A small helical binder on a DUF433 domain-containing protein

Let's begin with one arginine. It sits on a helix of our target, a bacterial DUF433 domain-containing protein, and it offers a long, positively charged side chain beside a patch that is mostly small and greasy. Here are the two chains.

Target: MRSRREKVSAPAWARHLTARADVCSGQLCAKGTRVPVAVILDSLAEGASERELLRSYPSLKPVHVRAAIAYAAHLVREEEVVPLVGRADKARREPSRRAG
Starting binder: SEEEYEKELEEAIEKGDYLKLLKLVRDQVLRDIEKAGKLSEERKERIRAQERKYAKYIKEIEKEGEGEGLSKFIKLLKILKEMANIAYKVYQ

This is the structural model for those sequences.
């Protein structure tokens, strides 16, 4: 399941990322590359500058780094991939008694 | 509203305004925590500890400028995630 599995439409930044099964074993990657978003975020968290990151991965573009950061910001509010949490959210999803 | 939040978030990302991005996310996480319902005083104290960490790191970003503080952006996002987790995992 995708993060925020009930999202109506993908945010604009999401078009720069991909989670194809045939790319990076389904990991979320910078689109058009094999660089996982997790690698981008871990590198940034360890102190790599955007310039250093782009130099280390020549296929990356600045838009990929921005998209990875936007994804991280989006996840701050998301439940993880979650049967546990998803069941609770569905129970309260509709304020009327039509929770189905 | 969630709709307005998402719109402002996208604008901040497009402009590269990472300090505004962090503020938007923080404010919305605090609203999420309010919606989580009643929290024990122990959990509230843990959330306040995370807020103090956030305040410490945000001062570093303000001093260094946004371009130099990207690594701290990720750390601040992780702190905000932990705040949400503390409130949310009350029932886990």
């Amino acid at each position: 399941m995708r993060s925020r599995r009930e999202k109506v439409s993908a945010p604009a930044w999401a078009r720069h990322l991909t989670a194809r099964a045939d790319v990076c074993s389904g990991q979320l990657c910078a689109k058009g590359t094999r660089v996982p978003v997790a690698v981008i975020l871990d590198s940034l968290a360890e102190g790599a500058s955007e310039r250093e990151l782009l130099r280390s991965y020549p296929s990356l573009k600045p838009v990929h780094v921005r998209a990875a950061i936007a994804y991280a910001a989006h996840l701050v509010r998301e439940e993880e991939v979650v049967p546990l949490v998803g069941r609770a959210d569905k129970a309260r999803r509709e304020p009327s008694r039509r929770a189905g | 509203s969630e709709e307005e939040y998402e719109k402002e978030l996208e604008e901040a990302i497009e402009k590269g305004d990472y300090l505004k991005l962090l503020k938007l996310v923080r404010d919305q996480v605090l609203r999420d925590i309010e919606k989580a319902g009643k929290l024990s005083e122990e959990r509230k104290e843990r959330i306040r500890a995370q807020e103090r960490k956030y305040a410490k790191y945000i001062k570093e970003i303000e001093k260094e400028g946004e371009g130099e503080g990207l690594s701290k952006f990720i750390k601040l996002l992780k702190i905000l995630k932990e705040m949400a987790n503390i409130a949310y995992k009350v029932y886990q």

That arginine is the target's R77. Around it lie I69, A70, A72, A73 and V76, with L44 and A45 on a neighboring helix and two more charges, R66 and E50, near the edge. A structure prediction model supplies every structure and every binding outcome you will hear about; none of it has been measured in a laboratory.

In the starting model, the binder's E2 and D32 form salt bridges with R77, while its Y5 and Q28 lie against the same side chain. The binder's I13, Y18, V25, L70, I74 and L77 cover the greasy patch. This design is our first current lead, and each mutant is compared with the lead of its moment.

1. Owing to E10K + D32E, the complex is predicted to weaken, so the current lead stays. In the lead, E10 on helix 1 touches the target's P11 and its side chain hydrogen-bonds to the backbone of A12, while D32 on helix 2 pairs with R77. The mutant's placement is too uncertain to read new contacts. E10K reverses a charge and D32E keeps one, so losing E10's interactions is a plausible reason, but the pair can't be separated.

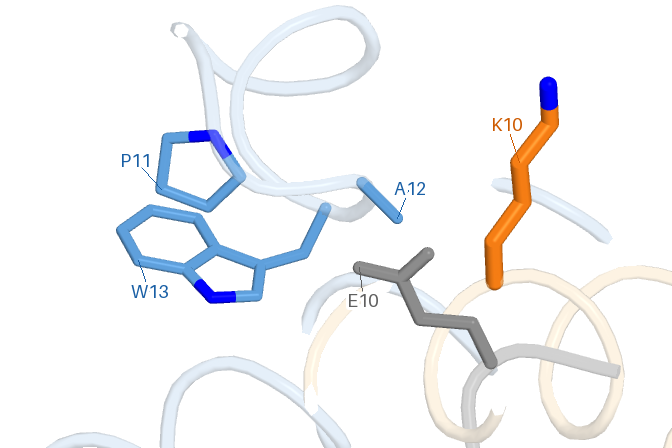
Close-up of E10K near the target's P11, A12 and W13, with the old side chain in gray, the new one in orange and the target in blue. These views use one predicted model apiece and draw its polar contacts as dashes; the text goes by what most predictions agree on, which may be fewer bonds.

2. If we edit this binder by Y5F + L21I, it is predicted to bind less strongly, and the lead is unchanged. Y5, on helix 1, lies against the target's R77; L21, on helix 2, only grazes A73. Phenylalanine keeps the aromatic ring and loses the hydroxyl, and isoleucine is as greasy as leucine. With no reliable pose for the mutant, the contacts don't explain the drop.

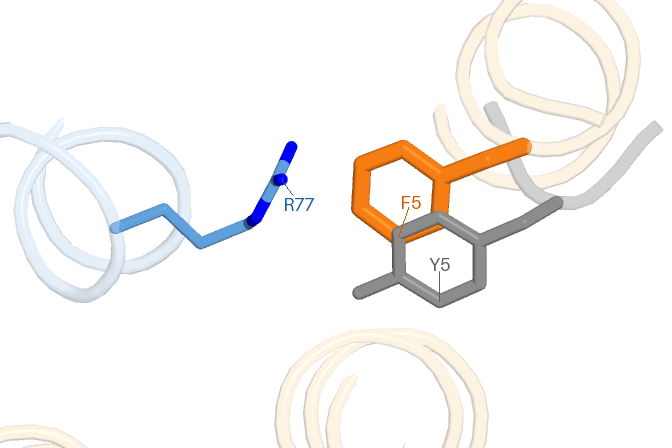
Close-up of Y5F beside the target's R77.

3. Honestly, the G16E + E66A mutant looks like an improvement, on the prediction, and it becomes the current lead. Both positions are in binder loops, and neither touches the target beforehand. Now E16 packs against the target's R66 and forms a salt bridge with it, while A66 still touches nothing. The whole pose also shifts. The new pairing of opposite charges probably helps, though removing the binder's E66 may contribute too.

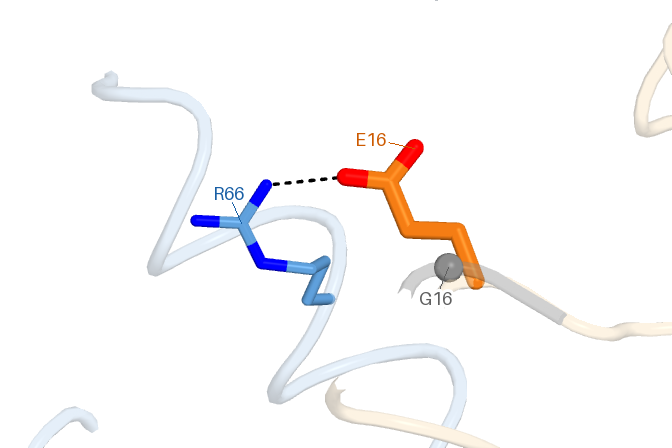
Close-up of G16E beside the target's R66.

4. Next replacement, E2W + K35W; predicted binding call, greatly weakened relative to the current lead, which we keep. E2 on helix 1 holds a salt bridge with the target's R77, and K35 on helix 2 has no steady contact. Tryptophan is bulky and uncharged, so it can't replace E2's charge pairing. That loss is a likely factor, but K35W comes along with it and the mutant's pose is unreliable.

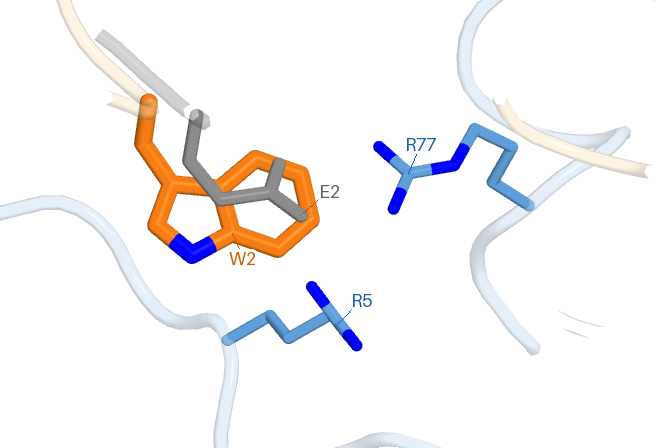
Close-up of E2W near the target's R5 and R77, with the variant laid onto the earlier design's pose.

5. Owing to E2W + I13F, the complex is predicted to weaken severely, and the lead stays put. E2 again gives up its charge opposite the target's R77. I13, farther along helix 1, rests on A70, and phenylalanine is a larger greasy group there. The result is consistent with R77 needing an acid nearby, but the added bulk at 13 could also hurt, and no trustworthy pose settles it.

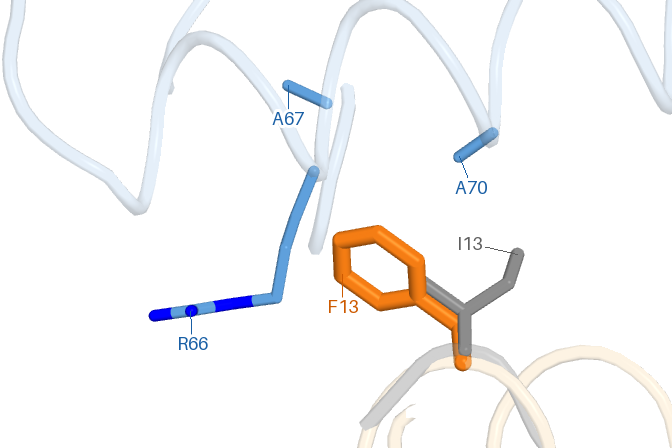
Close-up of I13F near the target's R66, A67 and A70, with the variant laid onto the earlier design's pose.

6. If we edit the lead by Q50L, it is predicted to bind just as strongly, so we don't carry the replacement forward. Q50 is on helix 3 and touches no target residue, and neither does L50. The pose moves a little, and the binder's Y88 now rests on the target's E79. Swapping a polar group for a greasy one probably matters little here because the position is away from the interface.

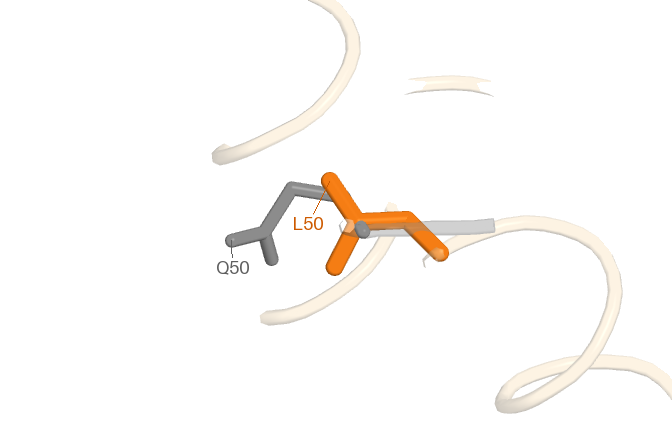
Close-up of Q50L, where no target residue is close enough to be drawn.

7. Honestly, the L9P + E10N mutant looks like a big step backward in the prediction, and the lead remains. On helix 1, L9 packs against the target's H74, and E10 now has only marginal contact with P11 and A12. Asparagine removes E10's charge, but proline is the likelier problem, since it fits poorly inside a helix. That is an inference: the pair is tested together, and its pose is unclear.

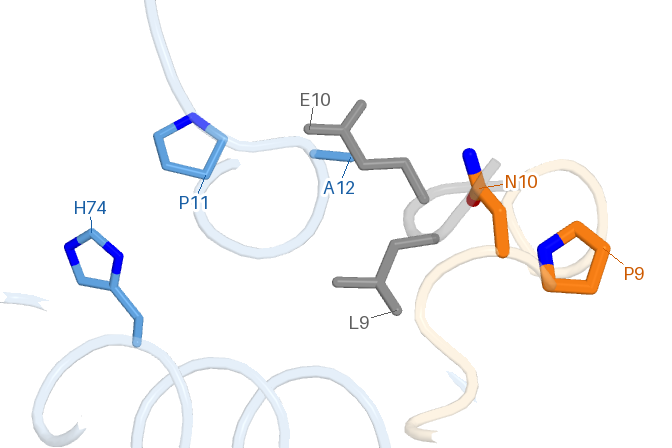
Close-up of E10N and L9P near the target's P11, A12 and H74.

8. Replacement, G69N; predicted binding call, improved relative to the current lead, so N69 is carried forward. This loop residue sits just before helix 4 and touches nothing on the target, before or after. The binder's K81 even loses its hydrogen bond to the backbone of the target's E78. So the contacts don't explain the gain. Asparagine is less flexible than glycine, and a steadier loop is one possible reason.

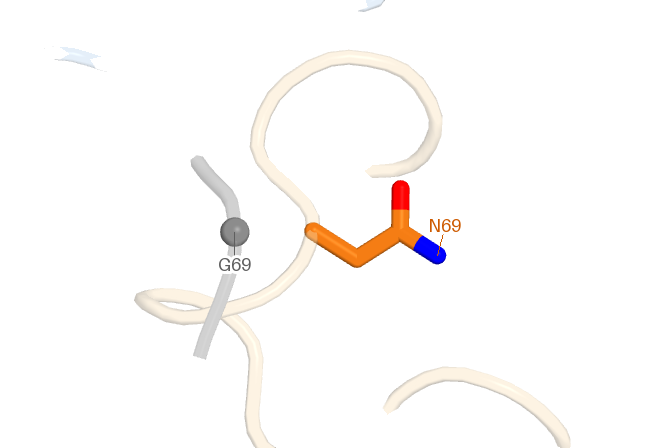
Close-up of G69N, where no target residue is close enough to be drawn.

9. Owing to Q28L + L70I, the complex is predicted to weaken by a large margin, and the lead holds. Q28, on helix 2, lies along the target's R77; L70, at the start of helix 4, packs against L44 and I69. Leucine takes a polar group away from a charged neighbor, which may be part of the trouble. L70I stays greasy but changes shape, and without a dependable pose we can't apportion the loss.

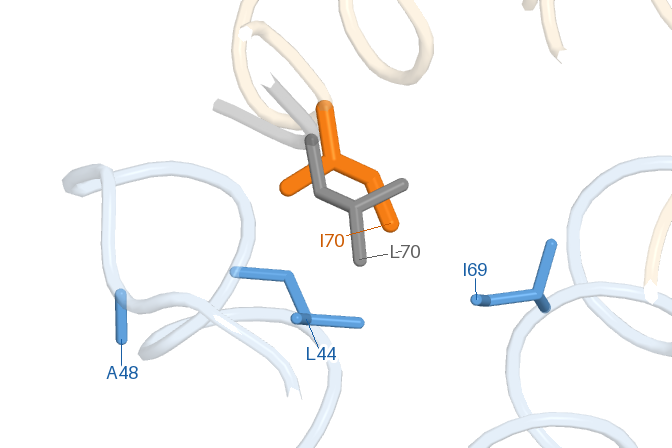
Close-up of L70I near the target's L44, A48 and I69.

10. If we edit the lead by E10D + I74V, it is predicted to bind about as strongly, and the lead doesn't change. D10 still touches the target's P11 and adds hydrogen bonds with W13 and H74. On helix 4, V74 keeps A45 and reaches L44, where I74 met only A45. Nearby, L70 gains E50, and S71 trades A45 for G47 and a hydrogen bond to the backbone of L44. Both replacements preserve the chemical character, acidic and greasy, which probably explains the tolerance.

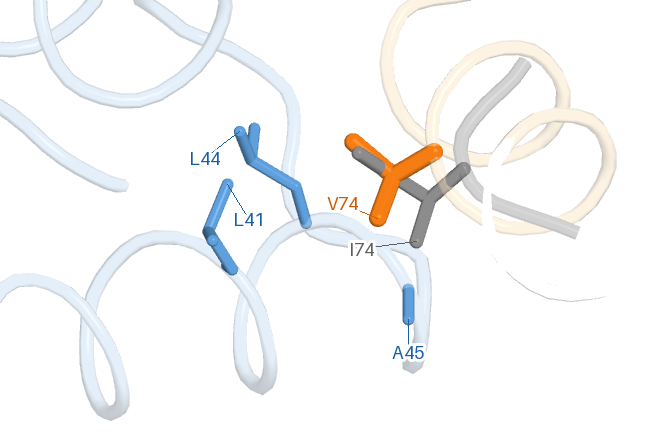
Close-up of I74V near the target's L41, L44 and A45.

11. Honestly, the K7R + F73V mutant looks like a large improvement, as predicted, and it becomes the current lead. K7 on helix 1 has no steady contact, and neither does R7. F73 on helix 4 packs on the target's I69, whereas V73 only brushes it. Meanwhile the binder's E10 settles on A12, and I13 gains I69. Perhaps the smaller valine leaves room for its neighbors to fit better, but K7R isn't tested apart from it.

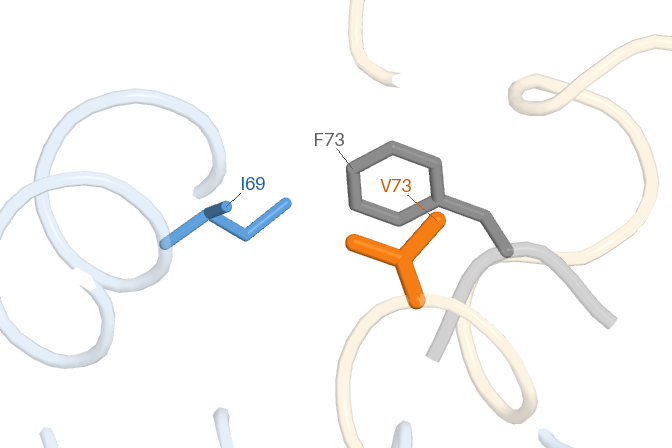
Close-up of F73V beside the target's I69.

12. Replacement, L77K, on its own; predicted binding call, greatly weakened relative to the current lead, which stays. L77 sits on helix 4, packed against the target's A72, A73 and V76. Lysine puts a positive charge where the surroundings are greasy, and that mismatch is the likely cause. The mutant's pose is uncertain, but here no second replacement shares the blame.

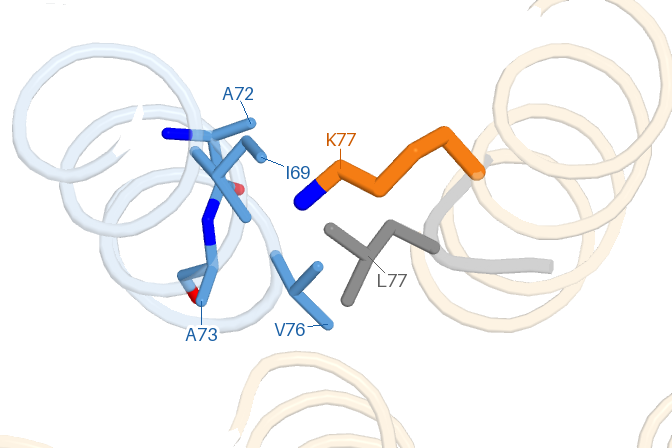
Close-up of L77K near the target's I69, A72, A73 and V76, with the variant laid onto the earlier design's pose.

13. Owing to L21F + A84R, the complex is predicted to stay about as strong as before, so neither replacement is kept. On helix 2, F21 packs firmly on the target's I69 and A73, which L21 only grazes. On helix 4, R84 forms a salt bridge with E79 and its side chain hydrogen-bonds to the backbone of R77, but it also brings its positive charge close to R77's. That repulsion may cancel some of the gain.

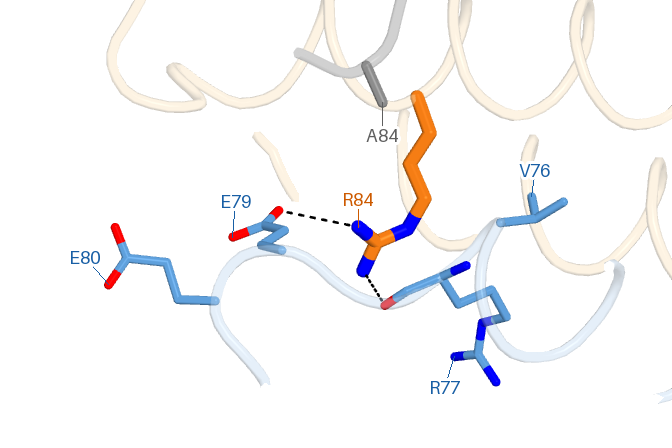
Close-up of A84R near the target's V76, R77, E79 and E80.

14. If we edit the lead by Y5F + I13Q, it is predicted to bind far less strongly, and the lead survives. F5 still packs on the target's R77. I13, though, covers R66, I69 and A70, and Q13 keeps only A70. New contacts from the binder's E6 to H74 and from V25 to A73 don't make up for it. A polar group in a greasy spot is the likelier culprit, though Y5F isn't ruled out.

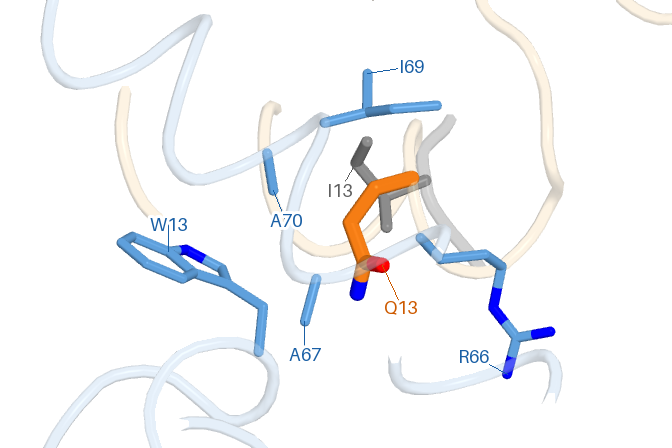
Close-up of I13Q near the target's W13, R66, A67, I69 and A70.

15. Honestly, the L21F + G67K mutant looks like a wash in the prediction, and the lead is untouched. F21 again gains firm packing, this time on the target's I69, A70 and A73. In the loop before helix 4, K67 comes only marginally near E50, so its opposite charge probably contributes little. The pose shifts as well, and the extra contact at 21 brings no visible benefit.

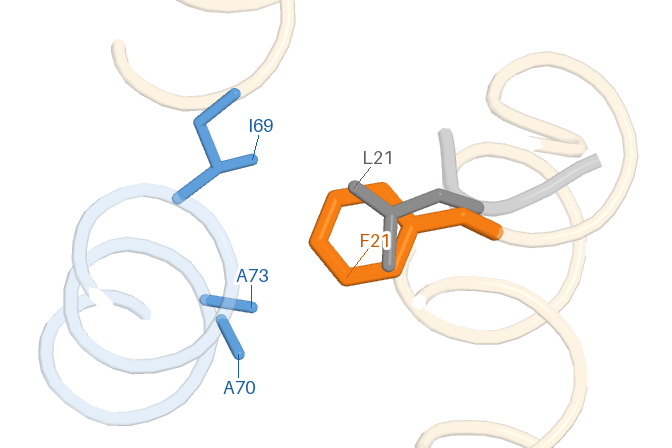
Close-up of L21F near the target's I69, A70 and A73.

16. Replacement, R43K + S71A; predicted binding call, essentially unchanged relative to the current lead, which we keep. R43 on helix 3 has no steady contact, and K43 has none either. S71 on helix 4 rests on the target's A45, and A71 does the same. Charge is preserved at one position and packing at the other, which fits the flat result.

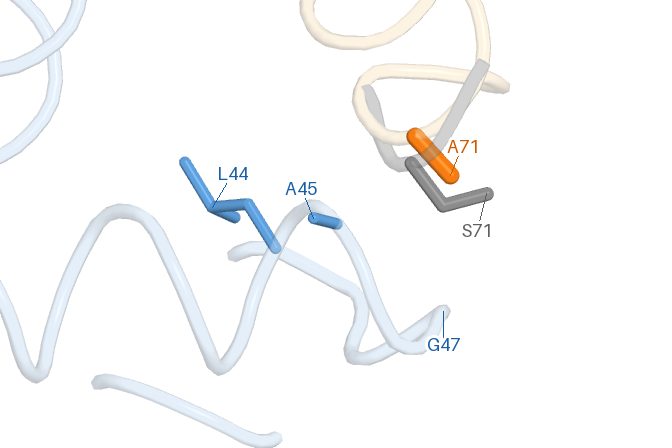
Close-up of S71A near the target's L44, A45 and G47.

17. Owing to S71A alone, the complex is predicted to hold about as well as before, and the lead stays. A71 still packs on the target's A45, although the overall pose shifts. With no partner this time, the serine hydroxyl appears dispensable, probably because small side chains of either kind fit against that alanine.

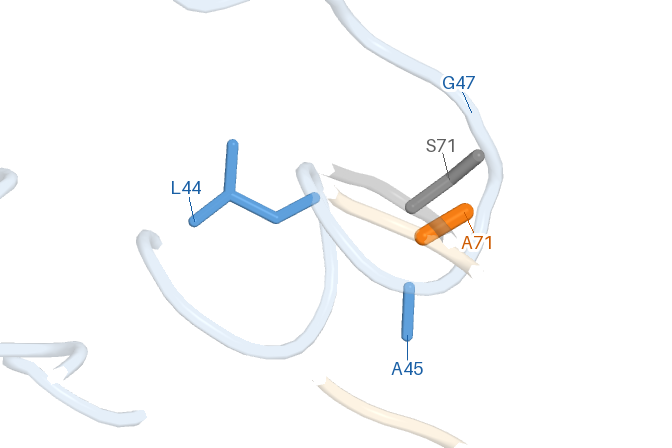
Close-up of S71A alone near the target's L44, A45 and G47.

The overall best is therefore the K7R + F73V mutant, which also carries G16E, E66A and G69N. Its predicted binding is far stronger than that of the starting design, and its modelled interface is confident.

Final binder: SEEEYERELEEAIEKEDYLKLLKLVRDQVLRDIEKAGKLSEERKERIRAQERKYAKYIKEIEKEGAGENLSKVIKLLKILKEMANIAYKVYQ

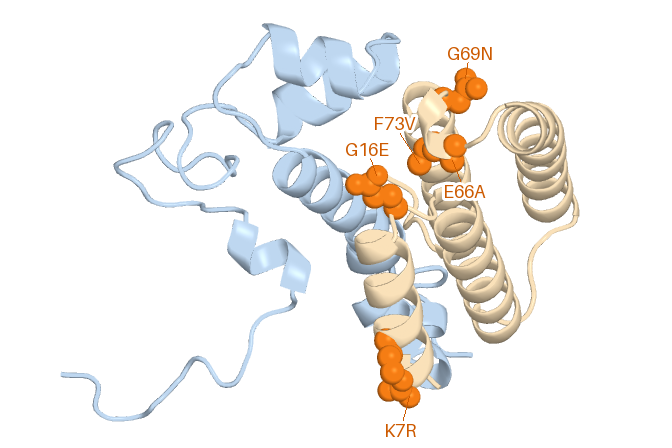
The whole final complex, with the target in pale blue, the binder in pale orange and the side chains that differ from the start as orange spheres.

So what does this target want from a binder? Around its R77, the predictions favor acids at binder positions 2 and 32, with Y5 and Q28 packed alongside. Both mutants with E2W do very badly, though each carries a second replacement. At position 10 an acid also looks preferable: aspartate is tolerated, while lysine and asparagine appear only in weakened pairs. Near the target's R66, an acid at 16 is favored, again with some doubt because E66A arrives with it.

The greasy patch wants greasy side chains at 13, 18, 25, 70, 74 and 77. The clearest evidence is at 77, where lysine alone is predicted to be very damaging; glutamine at 13 points the same way. Greasy isn't sufficient, since shape may matter at 13 and 70, and more contact isn't always better, as 21 and 73 suggest. At 71, something small is enough.

Avoid bare positive charge against the alanines and V76, avoid giving up the acids that face R77, and be wary of proline within helix 1. Finally, keep an eye on the loops: G69N is predicted to help without touching the target at all.